# Nanobody variants against a Streptomyces polyketide cyclase

The target is a polyketide cyclase from Streptomyces.

Target sequence: MIPVNDKPLSKRTPEEVYASHGAALMAEDLDALAANFAEDAVIITPAGVRHGKDGARQNFTQLFSDLPQAEWDMKTTLFGGEILFLEWSATSAENNATHGVDTFVIRDGLIQAQTVRYALTPKSR

Starting nanobody, numbered sequentially along the chain: QLQLVESGGGLVQAGGSMRLSCAASRNIDLYFVGWHRQAPGKQRELVAKIYLDRIVYADSVKGRFTISRDNTKNTVYLQMNSLKVEDTAVYYCAATDLANFKTYWGQGTQVTVSS

Backbone model:
Amino acid sequence: MIPVNDKPLSKRTPEEVYASHGAALMAEDLDALAANFAEDAVIITPAGVRHGKDGARQNFTQLFSDLPQAEWDMKTTLFGGEILFLEWSATSAENNATHGVDTFVIRDGLIQAQTVRYALTPKSR
Amino acid sequence: QLQLVESGGGLVQAGGSMRLSCAASRNIDLYFVGWHRQAPGKQRELVAKIYLDRIVYADSVKGRFTISRDNTKNTVYLQMNSLKVEDTAVYYCAATDLANFKTYWGQGTQVTVSS
Repeated sequence: MIPVNDKPLSKRTPEEVYASHGAALMAEDLDALAANFAEDAVIITPAGVRHGKDGARQNFTQLFSDLPQAEWDMKTTLFGGEILFLEWSATSAENNATHGVDTFVIRDGLIQAQTVRYALTPKSR
Repeated sequence: QLQLVESGGGLVQAGGSMRLSCAASRNIDLYFVGWHRQAPGKQRELVAKIYLDRIVYADSVKGRFTISRDNTKNTVYLQMNSLKVEDTAVYYCAATDLANFKTYWGQGTQVTVSS
């Protein structure tokens, strides 16, 4: 068994937070996703601004509705200090997503901010 | 380079059981590992995947299929019970490295469920 809580959340590097985020994303685990966000996190999409762990749950609920059980392709992953830049696409049974772009601000072992946009294309044409 | 080899496929009667194995060329403890399937003329779909204590199943297989792993053998298993004709497909093992989201695929193993 892998030890749990050997490292406080605040001690995680941005890379460790991203790995935790990715595992939660692939599991579609809203509780695990929210746990990686700060209580006062700011999350910005073309639809508006949401806040904190509840905002994360709302955004990821929408994401999984759009892209159920997606296969993720992280085309670009770049860390610059506390900033993570992602370019990605995804395929799913319902929709594909293209031109996915995220920026994360990761500080004190938590996601403090995220911006994200992507284009949905229906799978069956 | 991670290599995945599936085994255990074949012909089985509806209502029967079958276990697939996916042997990895190295330790996969920190990979999200799973099974996908592709029936003729259909898109590949997720069947089941596992990472640590987190397990995901497709709705169509919940209660019938069980994914598990043996880390001492770098092997992931798919136990398939109560098989239906619609489970007929090529089953692929896949492992995703969570550091970079690169996914490695096996060659696939055919499962044929006869009525």

All structures and binding outcomes here were computed, and none was measured.

## K49W+L98S

The candidate K49W+L98S came out far behind the starting design in the prediction. Originally, K49 in the binder's CDR2 lay against target M26 and hydrogen-bonded to its backbone, while L98 in CDR3 rested on target A23. The variant could not be placed reliably on the target. Tryptophan may have crowded the first site, or serine may have given up a useful hydrophobic contact at the second, but the two effects could not be separated.

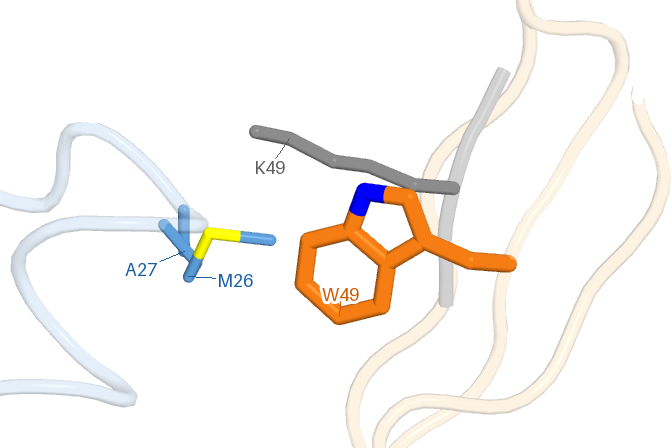
K49W is shown near target M26 and A27, with the old side chain gray, the new one orange and target residues blue. Here and below, any dashes link polar atoms that lie close in one sampled model; the text counts only contacts that most of the models share.

## F101L

Predicted affinity decreased sharply with F101L. This CDR3 phenylalanine had bridged the target's helical residues Y18, G22 and M26 and its strand residues W72 and M74. With leucine, no convincing complex emerged, suggesting that the starting design depended on the ring's broad hydrophobic coverage.

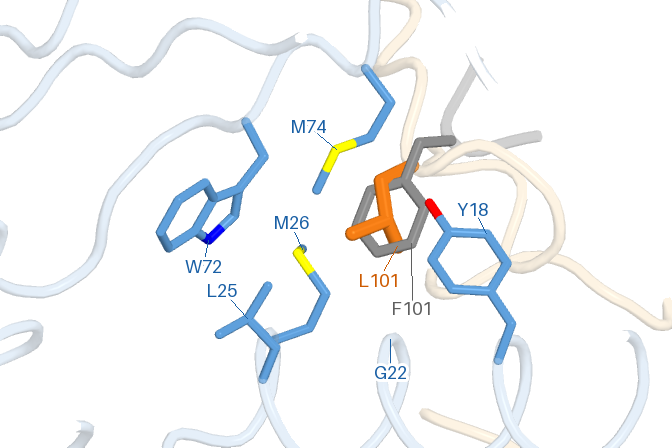
F101L is shown among target Y18, G22, L25, M26, W72 and M74.

## L52M

L52M left predicted affinity essentially unchanged, so the starting design remained the current lead. The CDR2 leucine had rested on target I2, whereas methionine only grazed target V4. Trading one small hydrophobic contact near the target's N-terminus for another apparently mattered little.

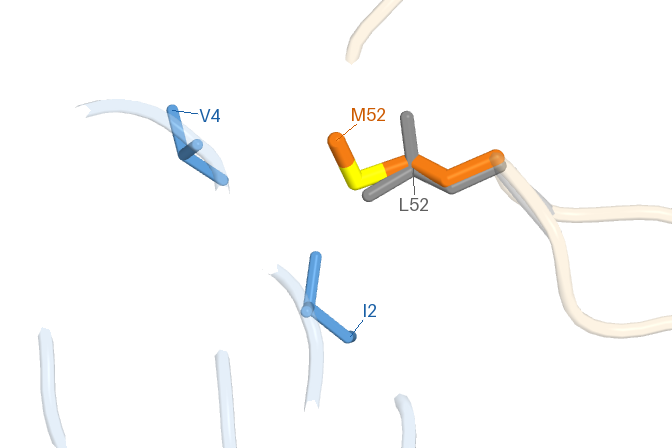
L52M is shown beside target I2 and V4.

## F32V

The F32V candidate was expected to be a much weaker binder than the current lead. In CDR1, F32 had covered A23, M26 and A27 on the target helix, and the valine variant had no dependable binding orientation. Alanines leave a shallow surface that suits a flat ring, and valine was probably too short to span it.

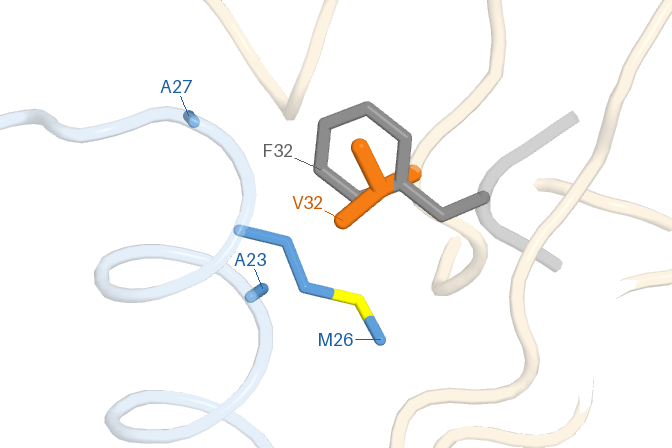
F32V is shown against target A23, M26 and A27.

## F32W+F101L

F32W+F101L was far inferior by the score. It replaced both binder phenylalanines that touched target M26, and the resulting complex was too uncertain to interpret. F101L alone had already been enough for a large setback, and a bigger ring at binder position 32 did not compensate.

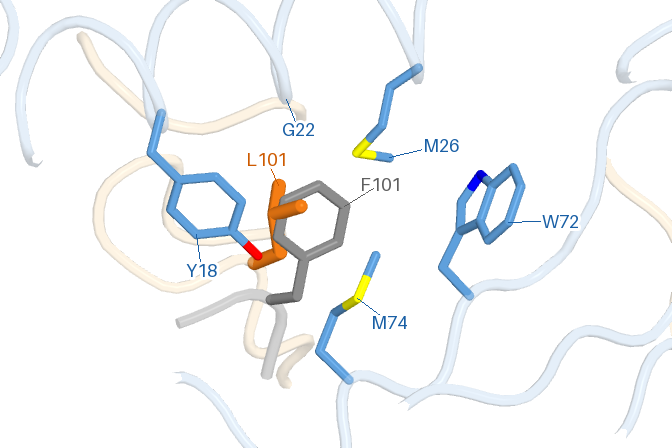
The F101L replacement is shown with target Y18, G22, M26, W72 and M74.

## R54Y

With R54Y, predicted affinity increased, and this candidate became the current lead. The CDR2 arginine had touched only target A27, while tyrosine reached target A23, A27, D29 and A32. An aromatic ring plausibly covered this alanine-rich patch better than a flexible, charged chain. The gain came despite the loss of a contact between binder Q43 and target K123.

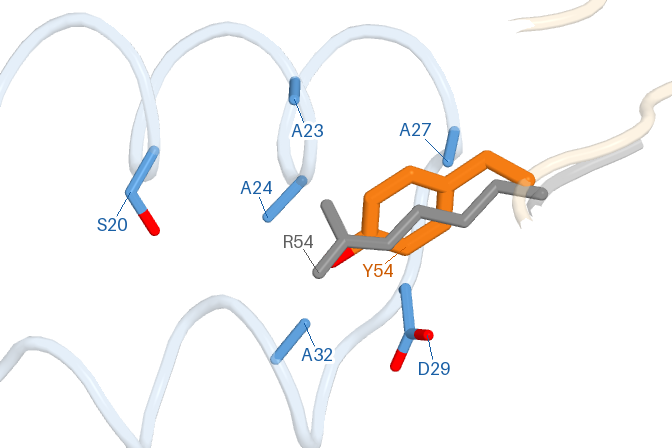
R54Y is shown with target A23, A27, D29, A32 and their neighbors.

## L52E

L52E came out ahead in the prediction and was carried forward with R54Y. In the lead it was made from, this CDR2 leucine no longer had a consistent target contact, and glutamate made none either. A charged residue may suit an exposed position better, but the contacts did not explain the gain.

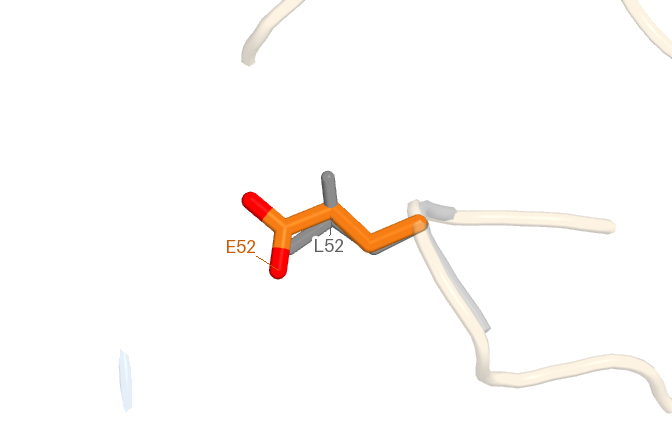
L52E is shown with no target residue near enough to draw.

## Y54W+F101N

Combining Y54W+F101N caused a large decrease in predicted affinity. Binder Y54 had covered the patch around target A27, and binder F101 had joined the target's helix and strand surfaces. No trustworthy placement was found for the variant. A polar asparagine in that largely hydrophobic site was a likely liability, although the bulkier tryptophan could also have contributed.

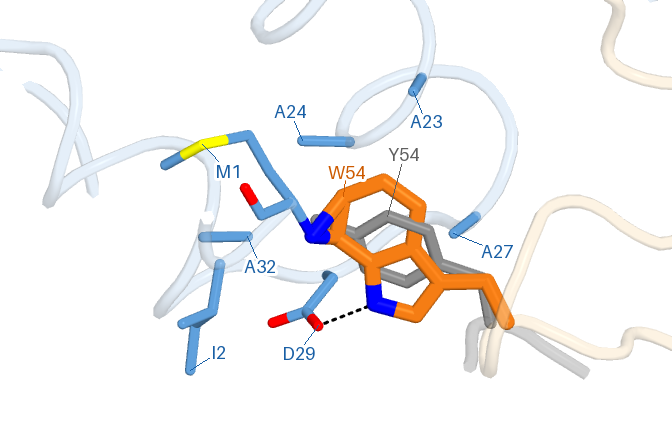
Y54W is shown with nearby target residues, including A23, A27, D29 and A32.

## A99F

A99F fell far behind the current lead in the prediction. The CDR3 alanine had only brushed target Y18. Phenylalanine lay against target E15, Y18 and A19, and its backbone hydrogen-bonded to Y18.

Elsewhere, binder F101 gained target L25 but lost Y18. The salt bridge from binder R44 to target E71 disappeared, as did a hydrogen bond from binder K49 to target Q69. The added bulk may have shifted the nanobody, gaining local contact at the expense of the wider interface.

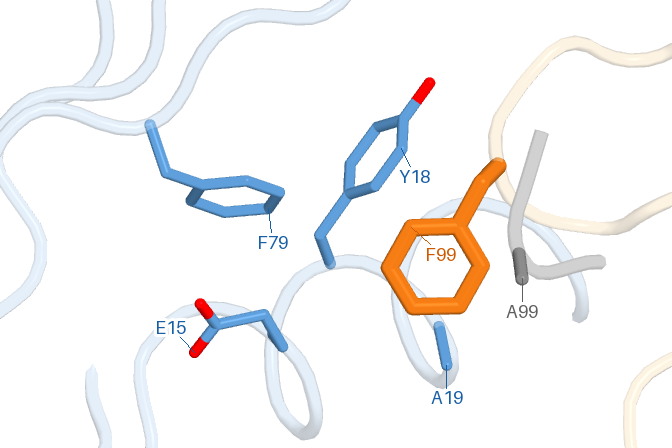
A99F is shown beside target E15, Y18, A19 and F79.

## Y54K+A99I

By the score, Y54K+A99I was greatly inferior to the current lead. Lysine removed the ring lying over target A23 and A27, while isoleucine added a branched side chain near target Y18. Either could have disturbed the fit, but the modelled complex was too unreliable to show how.

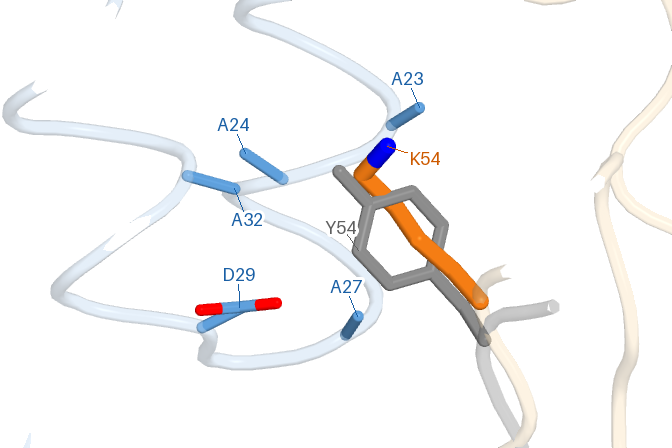
Y54K is shown near target A23, A24, A27, D29 and A32.

## F32W+Y54K

Much weaker binding was predicted for F32W+Y54K. Binder W32 kept the contacts with target A23, M26 and A27 and added a hydrogen bond to the A23 backbone. However, binder K54 retained only target A27 from the tyrosine's patch, and binder V56 lost its contact with that alanine. The reduced coverage was a plausible cause, though neither replacement was tried alone.

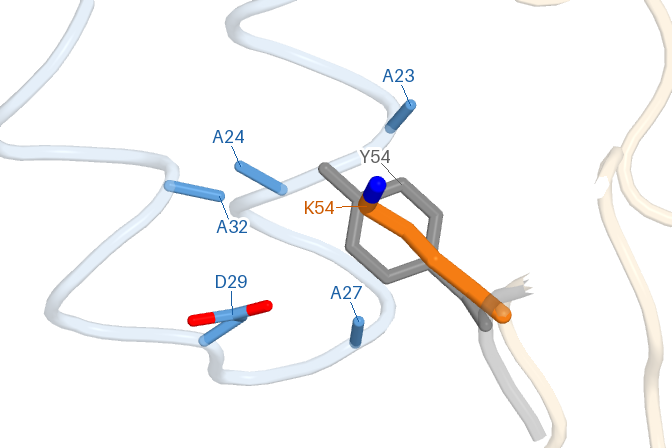
The Y54K replacement is shown facing target A23, A24, A27, D29 and A32.

## F101L on the L52E+R54Y background

This time F101L came out about level with the current lead in the prediction, and it was not kept. Leucine still touched target Y18, G22 and M74, but not M26 or W72. Binder W105 picked up target E71, while binder Y54 lost target A32 and binder V56 lost target A27.

The same replacement had been very costly in the starting design. The two CDR2 changes may have supported the complex enough to make a smaller side chain tolerable here.

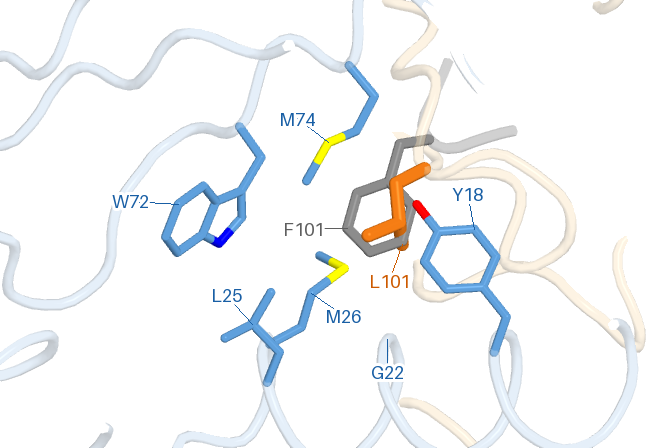
F101L is shown surrounded by target Y18, G22, L25, M26, W72 and M74.

## F32L+V56N

Predicted affinity dropped steeply for F32L+V56N. Binder L32 kept target M26 but lost A23 and A27, and N56 in CDR2 did not maintain the valine's contact with target A27. Binder R44 lost its salt bridge, and binder K49 lost both hydrogen bonds. New contacts formed from binder L30 to target A19 and from the binder's A99 backbone to target T77, suggesting that the nanobody had slipped into a less favorable position.

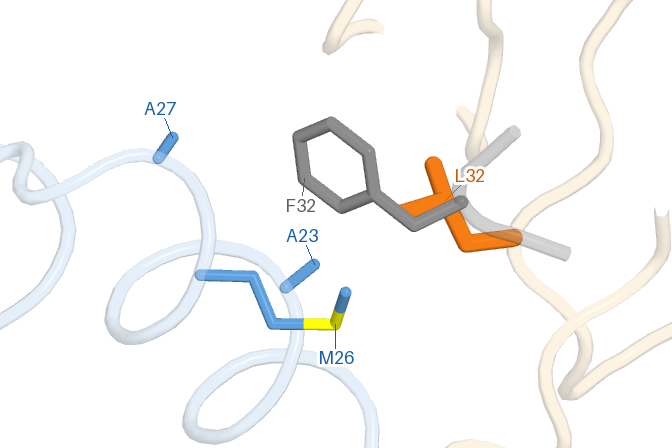
F32L is shown next to target A23, M26 and A27.

## K49E+N100R

The K49E+N100R candidate was expected to bind far more weakly than the current lead. Binder K49 had hydrogen-bonded to target Q69 and the M26 backbone, whereas N100 in CDR3 had scarcely reached target M74. The variant yielded no credible arrangement with the target. Glutamate cannot replace lysine as a hydrogen-bond donor, which offered one explanation, but the long arginine may also have interfered.

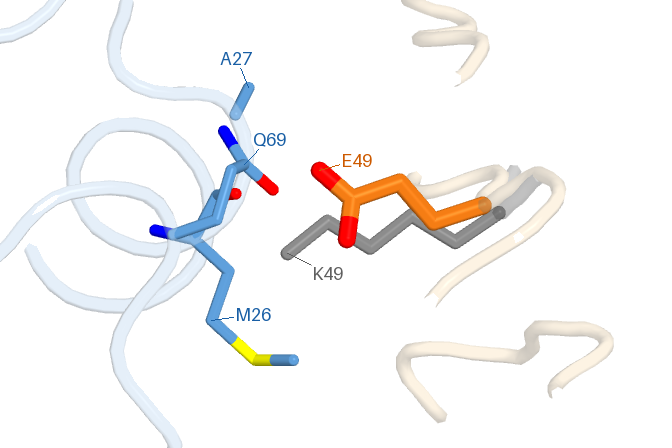
K49E is shown near target M26, A27 and Q69, with the variant overlaid on the earlier design's pose.

## L30D+F101M

L30D+F101M was superior by the score, and both replacements joined the current lead. Position 30 in CDR1 had no stable target contact before or after. Binder M101 kept target Y18, G22, M26 and M74, giving up W72.

New hydrogen bonds linked binder Y54 to target D29 and binder K102 to the target's M74 backbone. Binder Q43 regained target K123, although binder Y54 and V56 lost target A32 and A27, respectively. Flexible methionine may have let the interface settle, and aspartate may have suited a solvent-facing site, but neither could be credited alone.

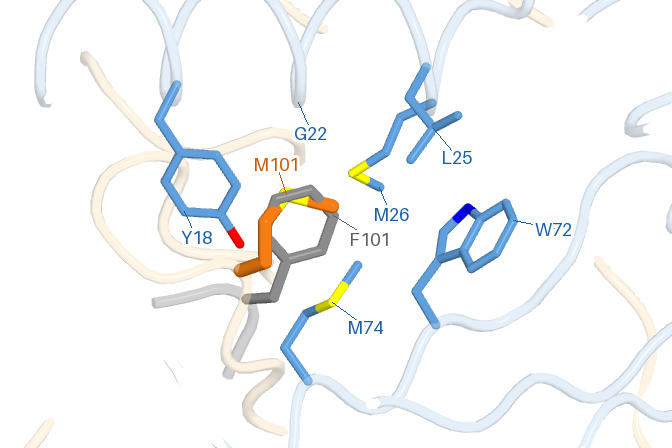
F101M is shown among target Y18, G22, L25, M26, W72 and M74.

## L98Q

L98Q brought a large decrease in predicted affinity. The CDR3 leucine had sat against target A23, and with glutamine the binding geometry became uncertain. A polar amide was probably a poor partner for the alanine's methyl group.

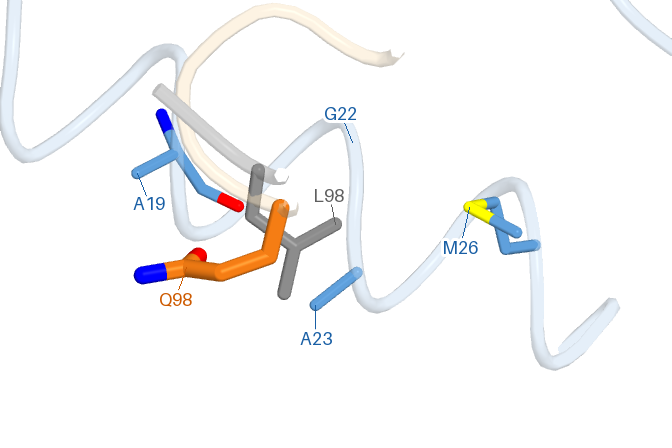
L98Q is shown beside target A19, G22, A23 and M26.

## L98Y

L98Y also finished far behind the current lead in the prediction. No reliable complex showed what replaced the leucine's contact with target A23. Together with L98Q, this suggested that the site favored a nonpolar side chain of moderate size.

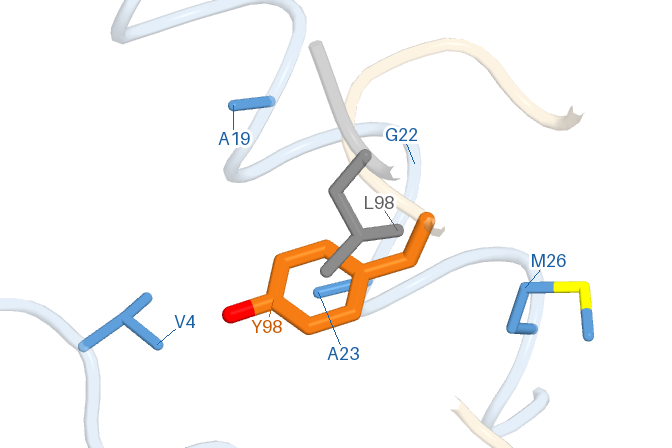
L98Y is shown with target V4, A19, G22, A23 and M26.

## What the predictions favor for this target

The best design carried L30D+L52E+R54Y+F101M. It had a confidently modelled interface and was expected to be a much stronger binder than the start.

Final sequence: QLQLVESGGGLVQAGGSMRLSCAASRNIDDYFVGWHRQAPGKQRELVAKIYEDYIVYADSVKGRFTISRDNTKNTVYLQMNSLKVEDTAVYYCAATDLANMKTYWGQGTQVTVSS

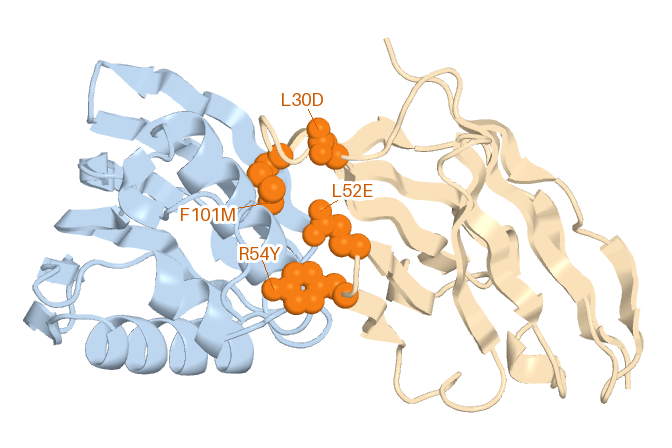
The final complex is shown with the target pale blue, the binder pale orange and the side chains that differ from the start as orange spheres.

The predictions favored hydrophobic coverage of the target helix around A23, M26 and A27. On the binder, that meant phenylalanine at 32, tyrosine at 54 and leucine at 98, supported by Y51 and T96. Binder position 101 needed a sizeable nonpolar side chain between the helix and target M74. Phenylalanine and methionine both served, while leucine was tolerated only after the CDR2 changes.

Polar contacts surrounded this core: binder R44 with target E71, binder K49 with target Q69 and the M26 backbone, binder Y54 with target D29, and binder K102 with the target's M74 backbone. Acidic residues were accommodated at binder positions 30 and 52, outside the contact surface.

The clearest changes to avoid in the binder were shrinking F32, making L98 polar or aromatic, and putting a large ring at 99. Replacing K49 or putting lysine at 54 also looked unfavorable, although those were only tried alongside other replacements.